The target is FliS, a flagellar secretion chaperone from Xanthomonadaceae. Its binding site is a mostly helical surface, with a hydrophobic patch bordered by threonines and charged residues.

Target sequence: MYPSRGNADAYKSAAIHSGVELPPQRKLALLLSGAIDRIRLAETQIQNGQISEKLTTINTVLTILEALRASLDHDGGGEIADRLSSIYTTAEARLVSANAQNDLEGLRAVVRLLTPIEQAFRQLATPSASEPPTEPPSTPTSRHA

Starting minibinder, 63 residues: SSARRRRRRRFRRAIRRIRRRVMMLESQVAQGGPSPETEDEIELLEGALDFLMDLMEEIDRED

All structures and outcomes here are model predictions, so experiments might show something different. The binder's second helix lies across target L31, I64 and A67, while its arginine-rich first helix runs from target D75 towards T56. Each variant is made from, and compared with, the current lead, initially the starting design.

Briefly, what does G47L do to binding?

Result: It improves predicted binding, and the swap is carried forward. Glycine in the second helix only grazes target L31, whereas leucine rests against K12, K27, L30 and L31. It probably fills vacant hydrophobic space and may also steady the helix.

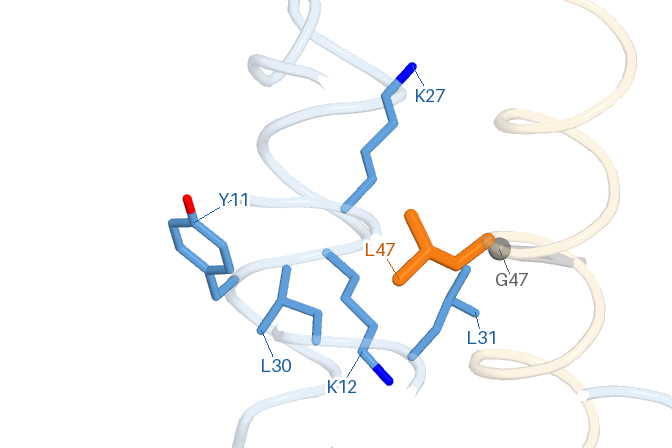
G47L near target K12, K27, L30 and L31, with the old side chain gray, the new one orange and target residues blue. Throughout, dashed lines are the polar contacts of just the one model drawn; a bond that most other predictions lack is treated as absent in the text.

What is the verdict on A48L: a help, a hindrance or neither?

Result: A predicted hindrance. Alanine in the second helix touches target L31, and leucine also reaches T63, I64 and A67. Contacts with target N59 and L41 disappear elsewhere, suggesting that the added bulk disturbs the fit.

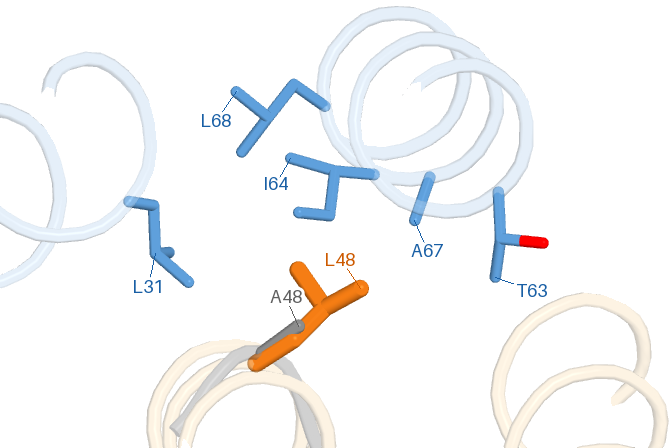
A48L among target L31, T63, I64 and A67.

Does R21H help or hurt?

Result: Neither, as modelled, so the current lead stays. This first-helix arginine hydrogen-bonds to target T60 and the T56 backbone. Histidine lets go of T56 but keeps touching N59 and adds a bond to the T60 backbone, apparently an even trade.

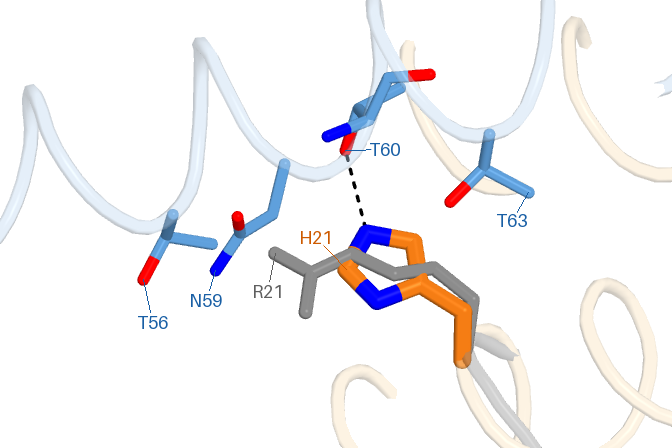
R21H near target T56, N59 and T60, with the old binder laid onto the new pose.

What does L44I do to the strength of the complex?

Result: It is predicted to weaken it. Leucine in the second helix nestles against target L31, G34 and I64. Isoleucine exchanges G34 for R38, perhaps because branching nearer the backbone fits less well in this design.

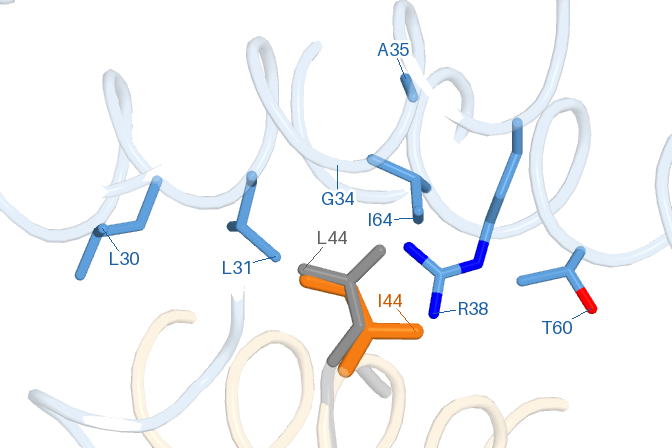
L44I beside target L31, G34, R38 and I64.

How would you characterise the outcome of L44M?

Result: Impaired predicted binding. Methionine keeps leucine's partners and adds target R38, but binder L45 parts from target T60, and binder E37 from target L41. The longer chain may unsettle its neighbours.

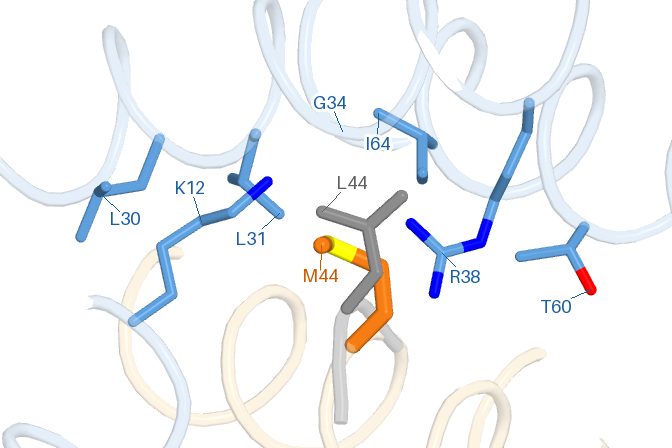
L44M with target L31, G34, R38 and I64.

If the current lead acquires R7H + A14F + D40N + F51Y, which way does binding move?

Result: Sharply downward, the prediction says. In the first helix, F14 gains packing against target E66, A67 and A70, but H7 loses arginine's salt bridge to target D73. In the second, N40 removes a like-charge pairing with target D9, while Y51 loses touch with target S71. No single swap can be blamed.

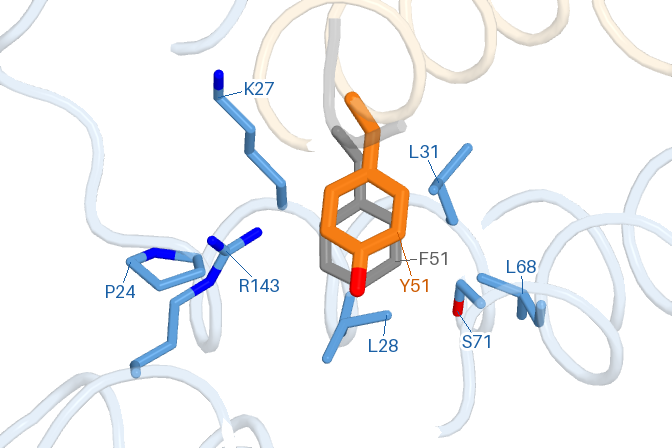
F51Y among target K27, L28, L31, L68 and S71.

In brief, how does F11W affect binding?

Result: No notable effect is predicted, and the swap is not kept. Phenylalanine in the first helix lies against target A70 and S71. Tryptophan gives up S71 but hydrogen-bonds to the A70 backbone, which may compensate.

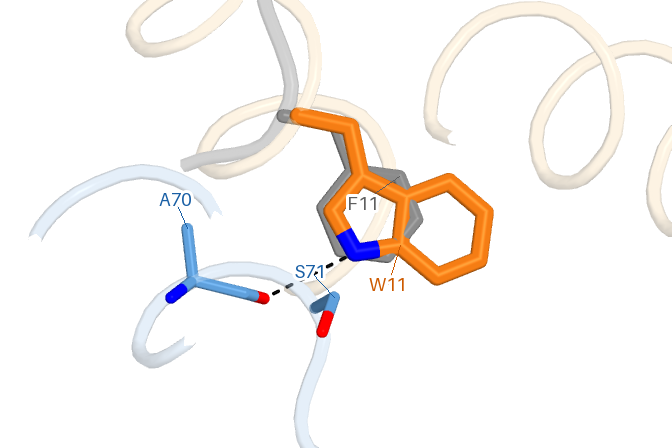
F11W beside target A70 and S71.

Is E37S + E39Q + E41V + L44Q a help, a hindrance or neither?

Result: A large predicted hindrance, and the binder shifts position. Along the second helix, S37 loses target L41, V41 loses a hydrogen bond to target T60, and Q44 leaves target L31 and G34. Position 39 has no lasting contact either way. Putting a polar group on the hydrophobic patch while removing one from its rim is a plausible cause, though the effects cannot be separated.

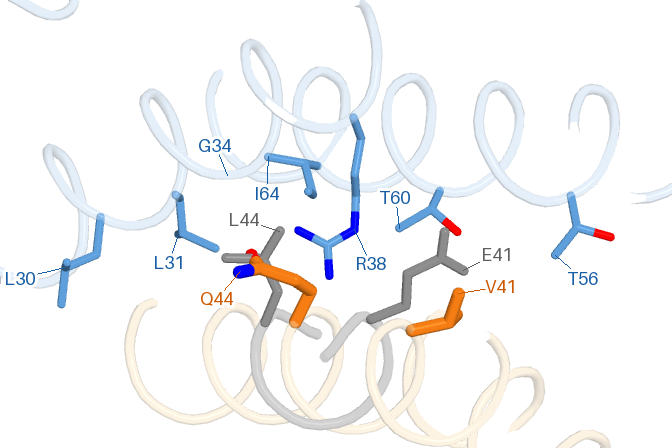
L44Q + E41V near target L31, G34, R38, T60 and I64.

Does E41D help or hurt?

Result: It helps predicted binding and joins the current lead. Glutamate in the second helix leans on target R38 and hydrogen-bonds to T60. Aspartate keeps that bond and forms a salt bridge with R38, so the shorter chain seems to place its charge better.

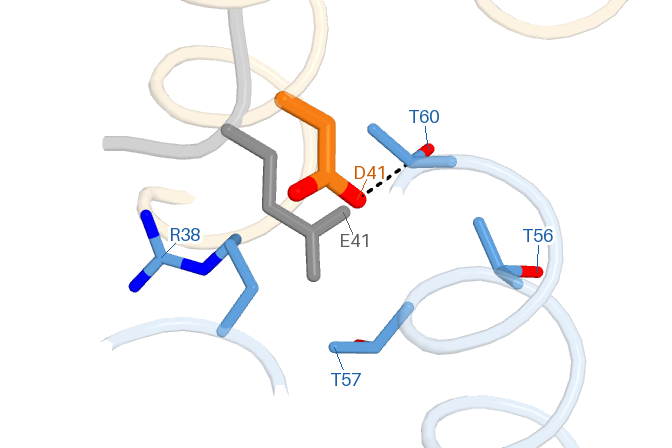
E41D with target R38, T57 and T60.

What does A48L do to the strength of the complex now that the binder carries D41?

Result: It again weakens the modelled complex. Leucine reaches beyond target L31 to I64 and A67, while binder F11, R17 and F51 lose packing against target A70, E66 and S71, respectively. It may be propping the helices away from the surface.

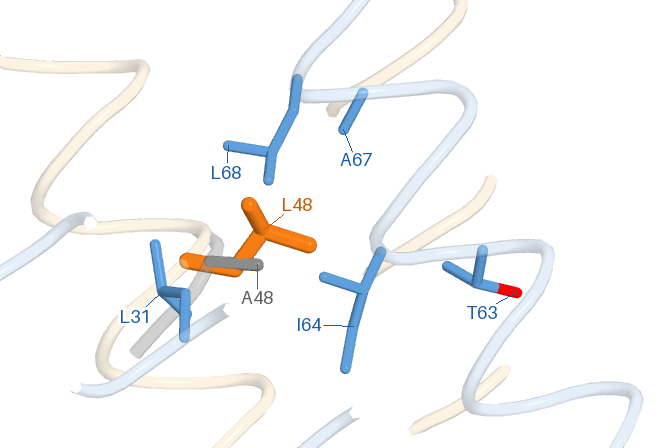
A48L against target L31, I64 and A67.

How is the outcome of A48V best described?

Result: Severely impaired predicted binding. Valine adds contact with target I64, but binder L44 loses target L31 and binder L52 loses target A67. Since the larger leucine costs less, size is unlikely to be the whole story. Valine's rigid branch beside the backbone may suit this tight helical position especially poorly.

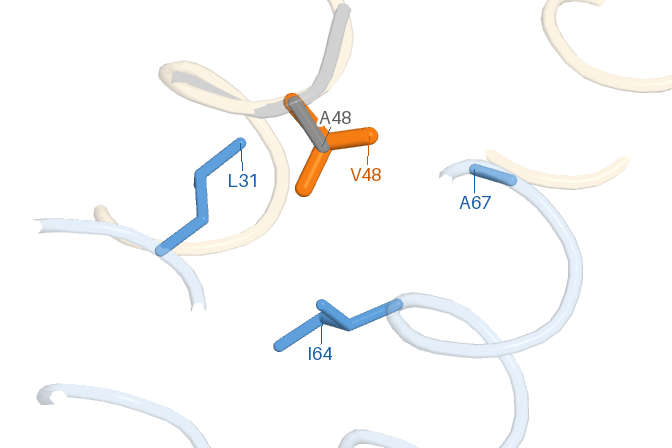
A48V beside target L31, I64 and A67.

Suppose the current lead takes on L44F + L45S + A48M + F51L: where does binding go?

Result: Far downward, as computed. The original residues form the second helix's hydrophobic face, covering target L28, L31, G34 and I64, among others. The variant cannot be placed reliably on the target, so its contacts offer no explanation.

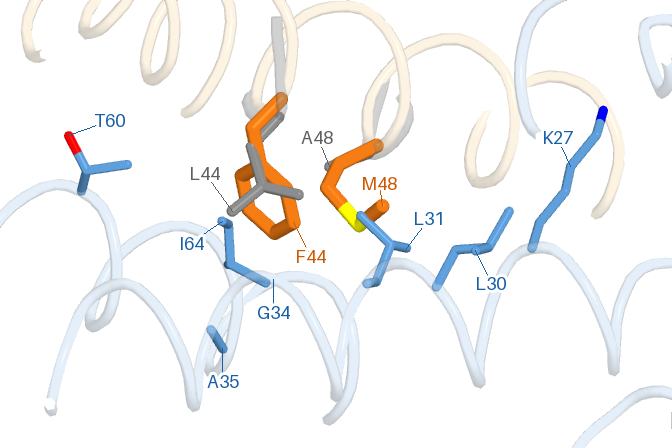
L44F + A48M near target L31, G34 and I64, with the variant laid onto the earlier design's pose.

Briefly, what does L55N mean for binding?

Result: It impairs predicted binding. Leucine, late in the second helix, touches target S71, while asparagine finds no stable partner. Even this peripheral packing appears useful.

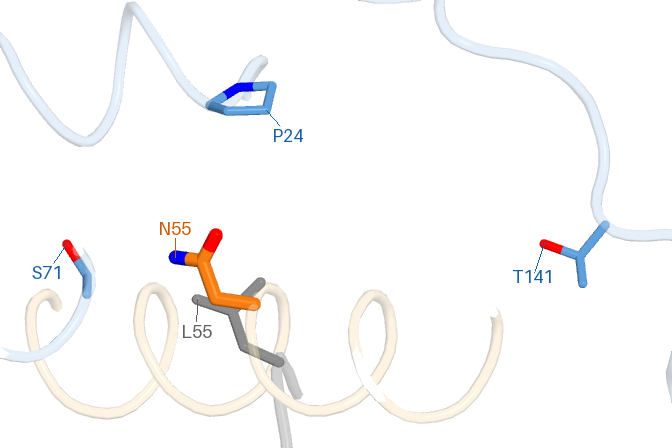
L55N near target P24 and S71.

What is your verdict on L25N?

Result: A major hindrance in the prediction. This first-helix leucine only brushes target T56 and T60, and asparagine makes no lasting contact. Binder R17 also slips off target E66, but these changes hardly explain so large a loss. Leucine might support the binder's own fold.

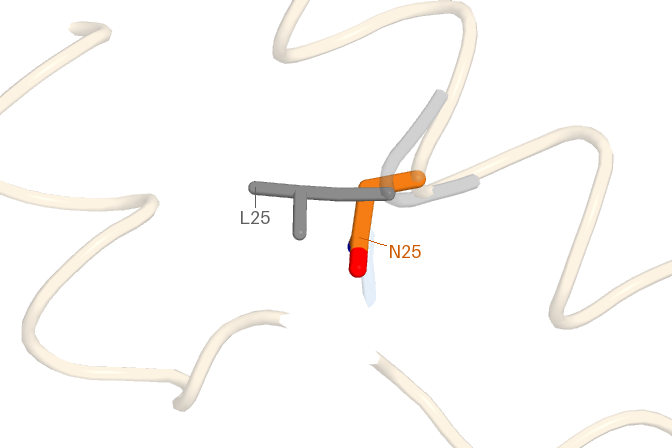
L25N with the old binder laid onto the new pose and no target residue close enough to draw.

Does R21T + D41Q + E43Q + D50N help or hurt?

Result: It helps predicted binding, and all four swaps are carried forward. Binder T21 trades contact with target N59 for a hydrogen bond to T63, and nearby binder R17 gains bonds to both. Q41 gives up the salt bridge to target R38 but bonds to T57 as well as T60. Q43 settles against target I16, and N50 replaces a salt bridge to target K27 with a hydrogen bond while touching V20. Neutral polar groups seem to suit this rim, although the credit belongs to the set.

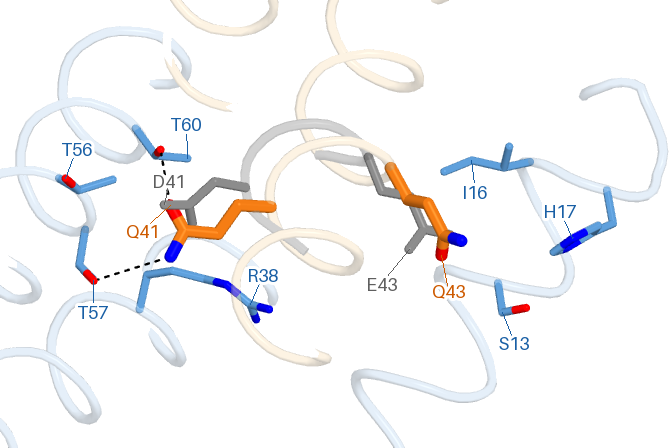
D41Q + E43Q with target I16, R38, T57 and T60.

What does L45Q do to the strength of the complex?

Result: It greatly weakens the predicted complex. Leucine in the second helix rests on target T60 and T63. Glutamine hydrogen-bonds to both, but binder R17 loses its bond to target T63 and its contact with L62. The new bonds probably fail to repay the cost of burying a polar group.

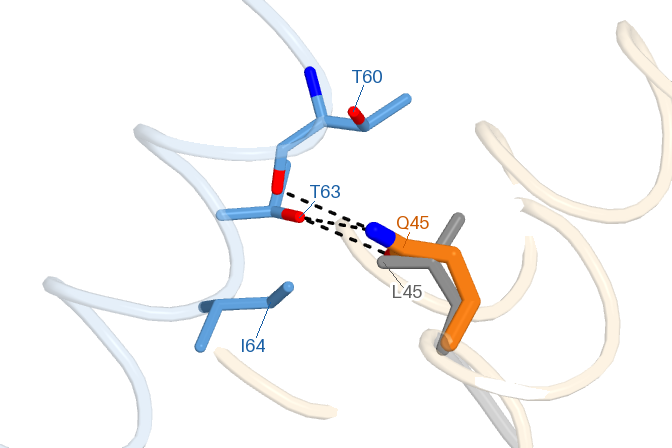
L45Q beside target T60, T63 and I64.

How would you characterise R7H on its own?

Result: Essentially unchanged predicted binding, so arginine stays. Histidine loses the salt bridge to target D73 but still touches it, and bonds to the backbone of target A70 and L72 in place of S71. That salt bridge looks dispensable here.

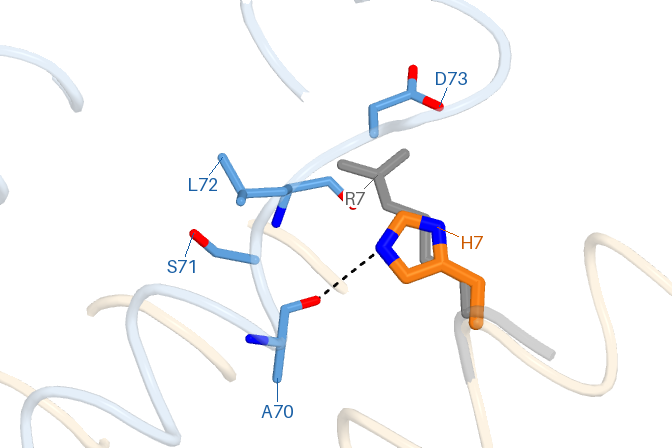
R7H near target A70, S71, L72 and D73.

With R10Q + E37L + Q41G + E58D, which direction would binding take?

Result: Steeply downward, by prediction. Q10 loses the first-helix arginine's bond to the target L72 backbone, and G41 loses the bonds to target T57 and T60. L37 still touches target L41, and position 58 has no steady partner before or after. The lost bonds and glycine's flexibility are plausible causes, but neither is isolated.

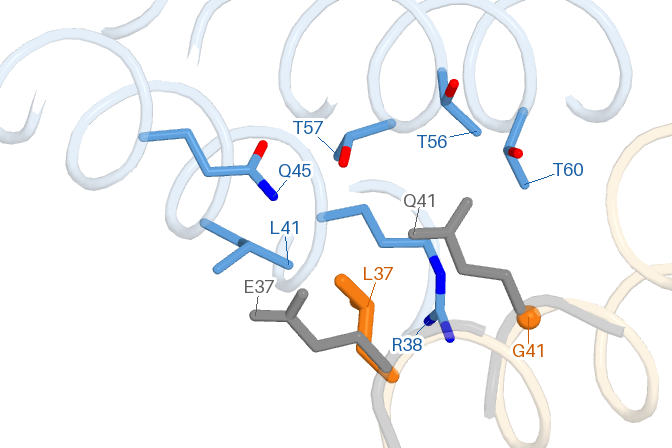
Q41G + E37L near target R38, L41, T57 and T60.

In short, what does L44I do to binding in this current lead?

Result: No appreciable effect is predicted, and leucine stays. Isoleucine again adds target R38, but now retains G34 along with L31 and I64. That may explain why a swap that was costly earlier is tolerated in this setting.

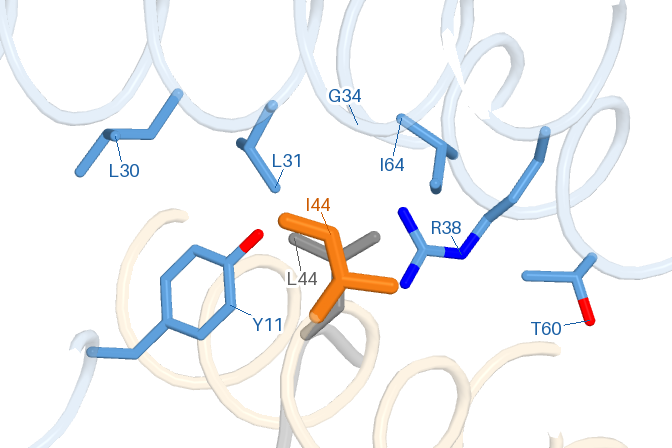
L44I among target L31, G34, R38 and I64.

The best design overall carries R21T + E41Q + E43Q + G47L + D50N relative to the start. Its predicted binding is far better, and its interface is modelled with confidence.

Final sequence: SSARRRRRRRFRRAIRRIRRTVMMLESQVAQGGPSPETEDQIQLLELALNFLMDLMEEIDRED

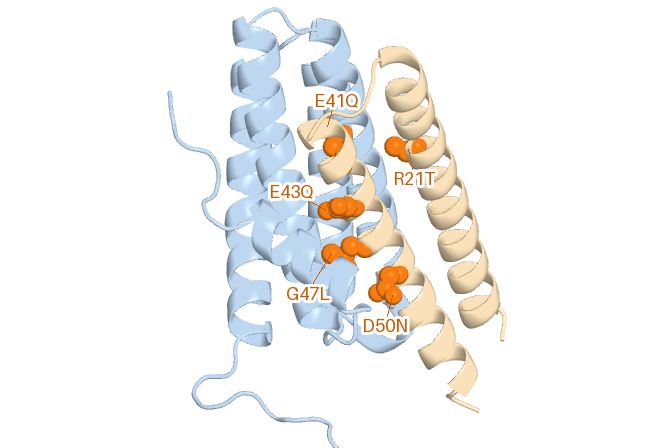
The whole final complex, with the target pale blue, the binder pale orange and side chains that differ from the start as orange spheres.

What does this target want from a binder? The predictions favor a hydrophobic helical face built from binder L44, L45, L47, F51, L52 and L55, covering the target around L31, T63, I64 and S71. Within that face they prefer leucine to glycine at 47, but a small alanine at 48. Binder L25 is also worth keeping despite its scant contact.

Around the rim, they favor a side chain at binder 41 that meets target R38 and hydrogen-bonds to T60, either aspartate or glutamine accompanied by binder T21, Q43 and N50. First-helix arginines supply further polar contacts, with some latitude at positions 7 and 11. The changes they disfavor are extra bulk or branching at 48, methionine at 44, and polar replacements for the leucines at 25, 45 and 55.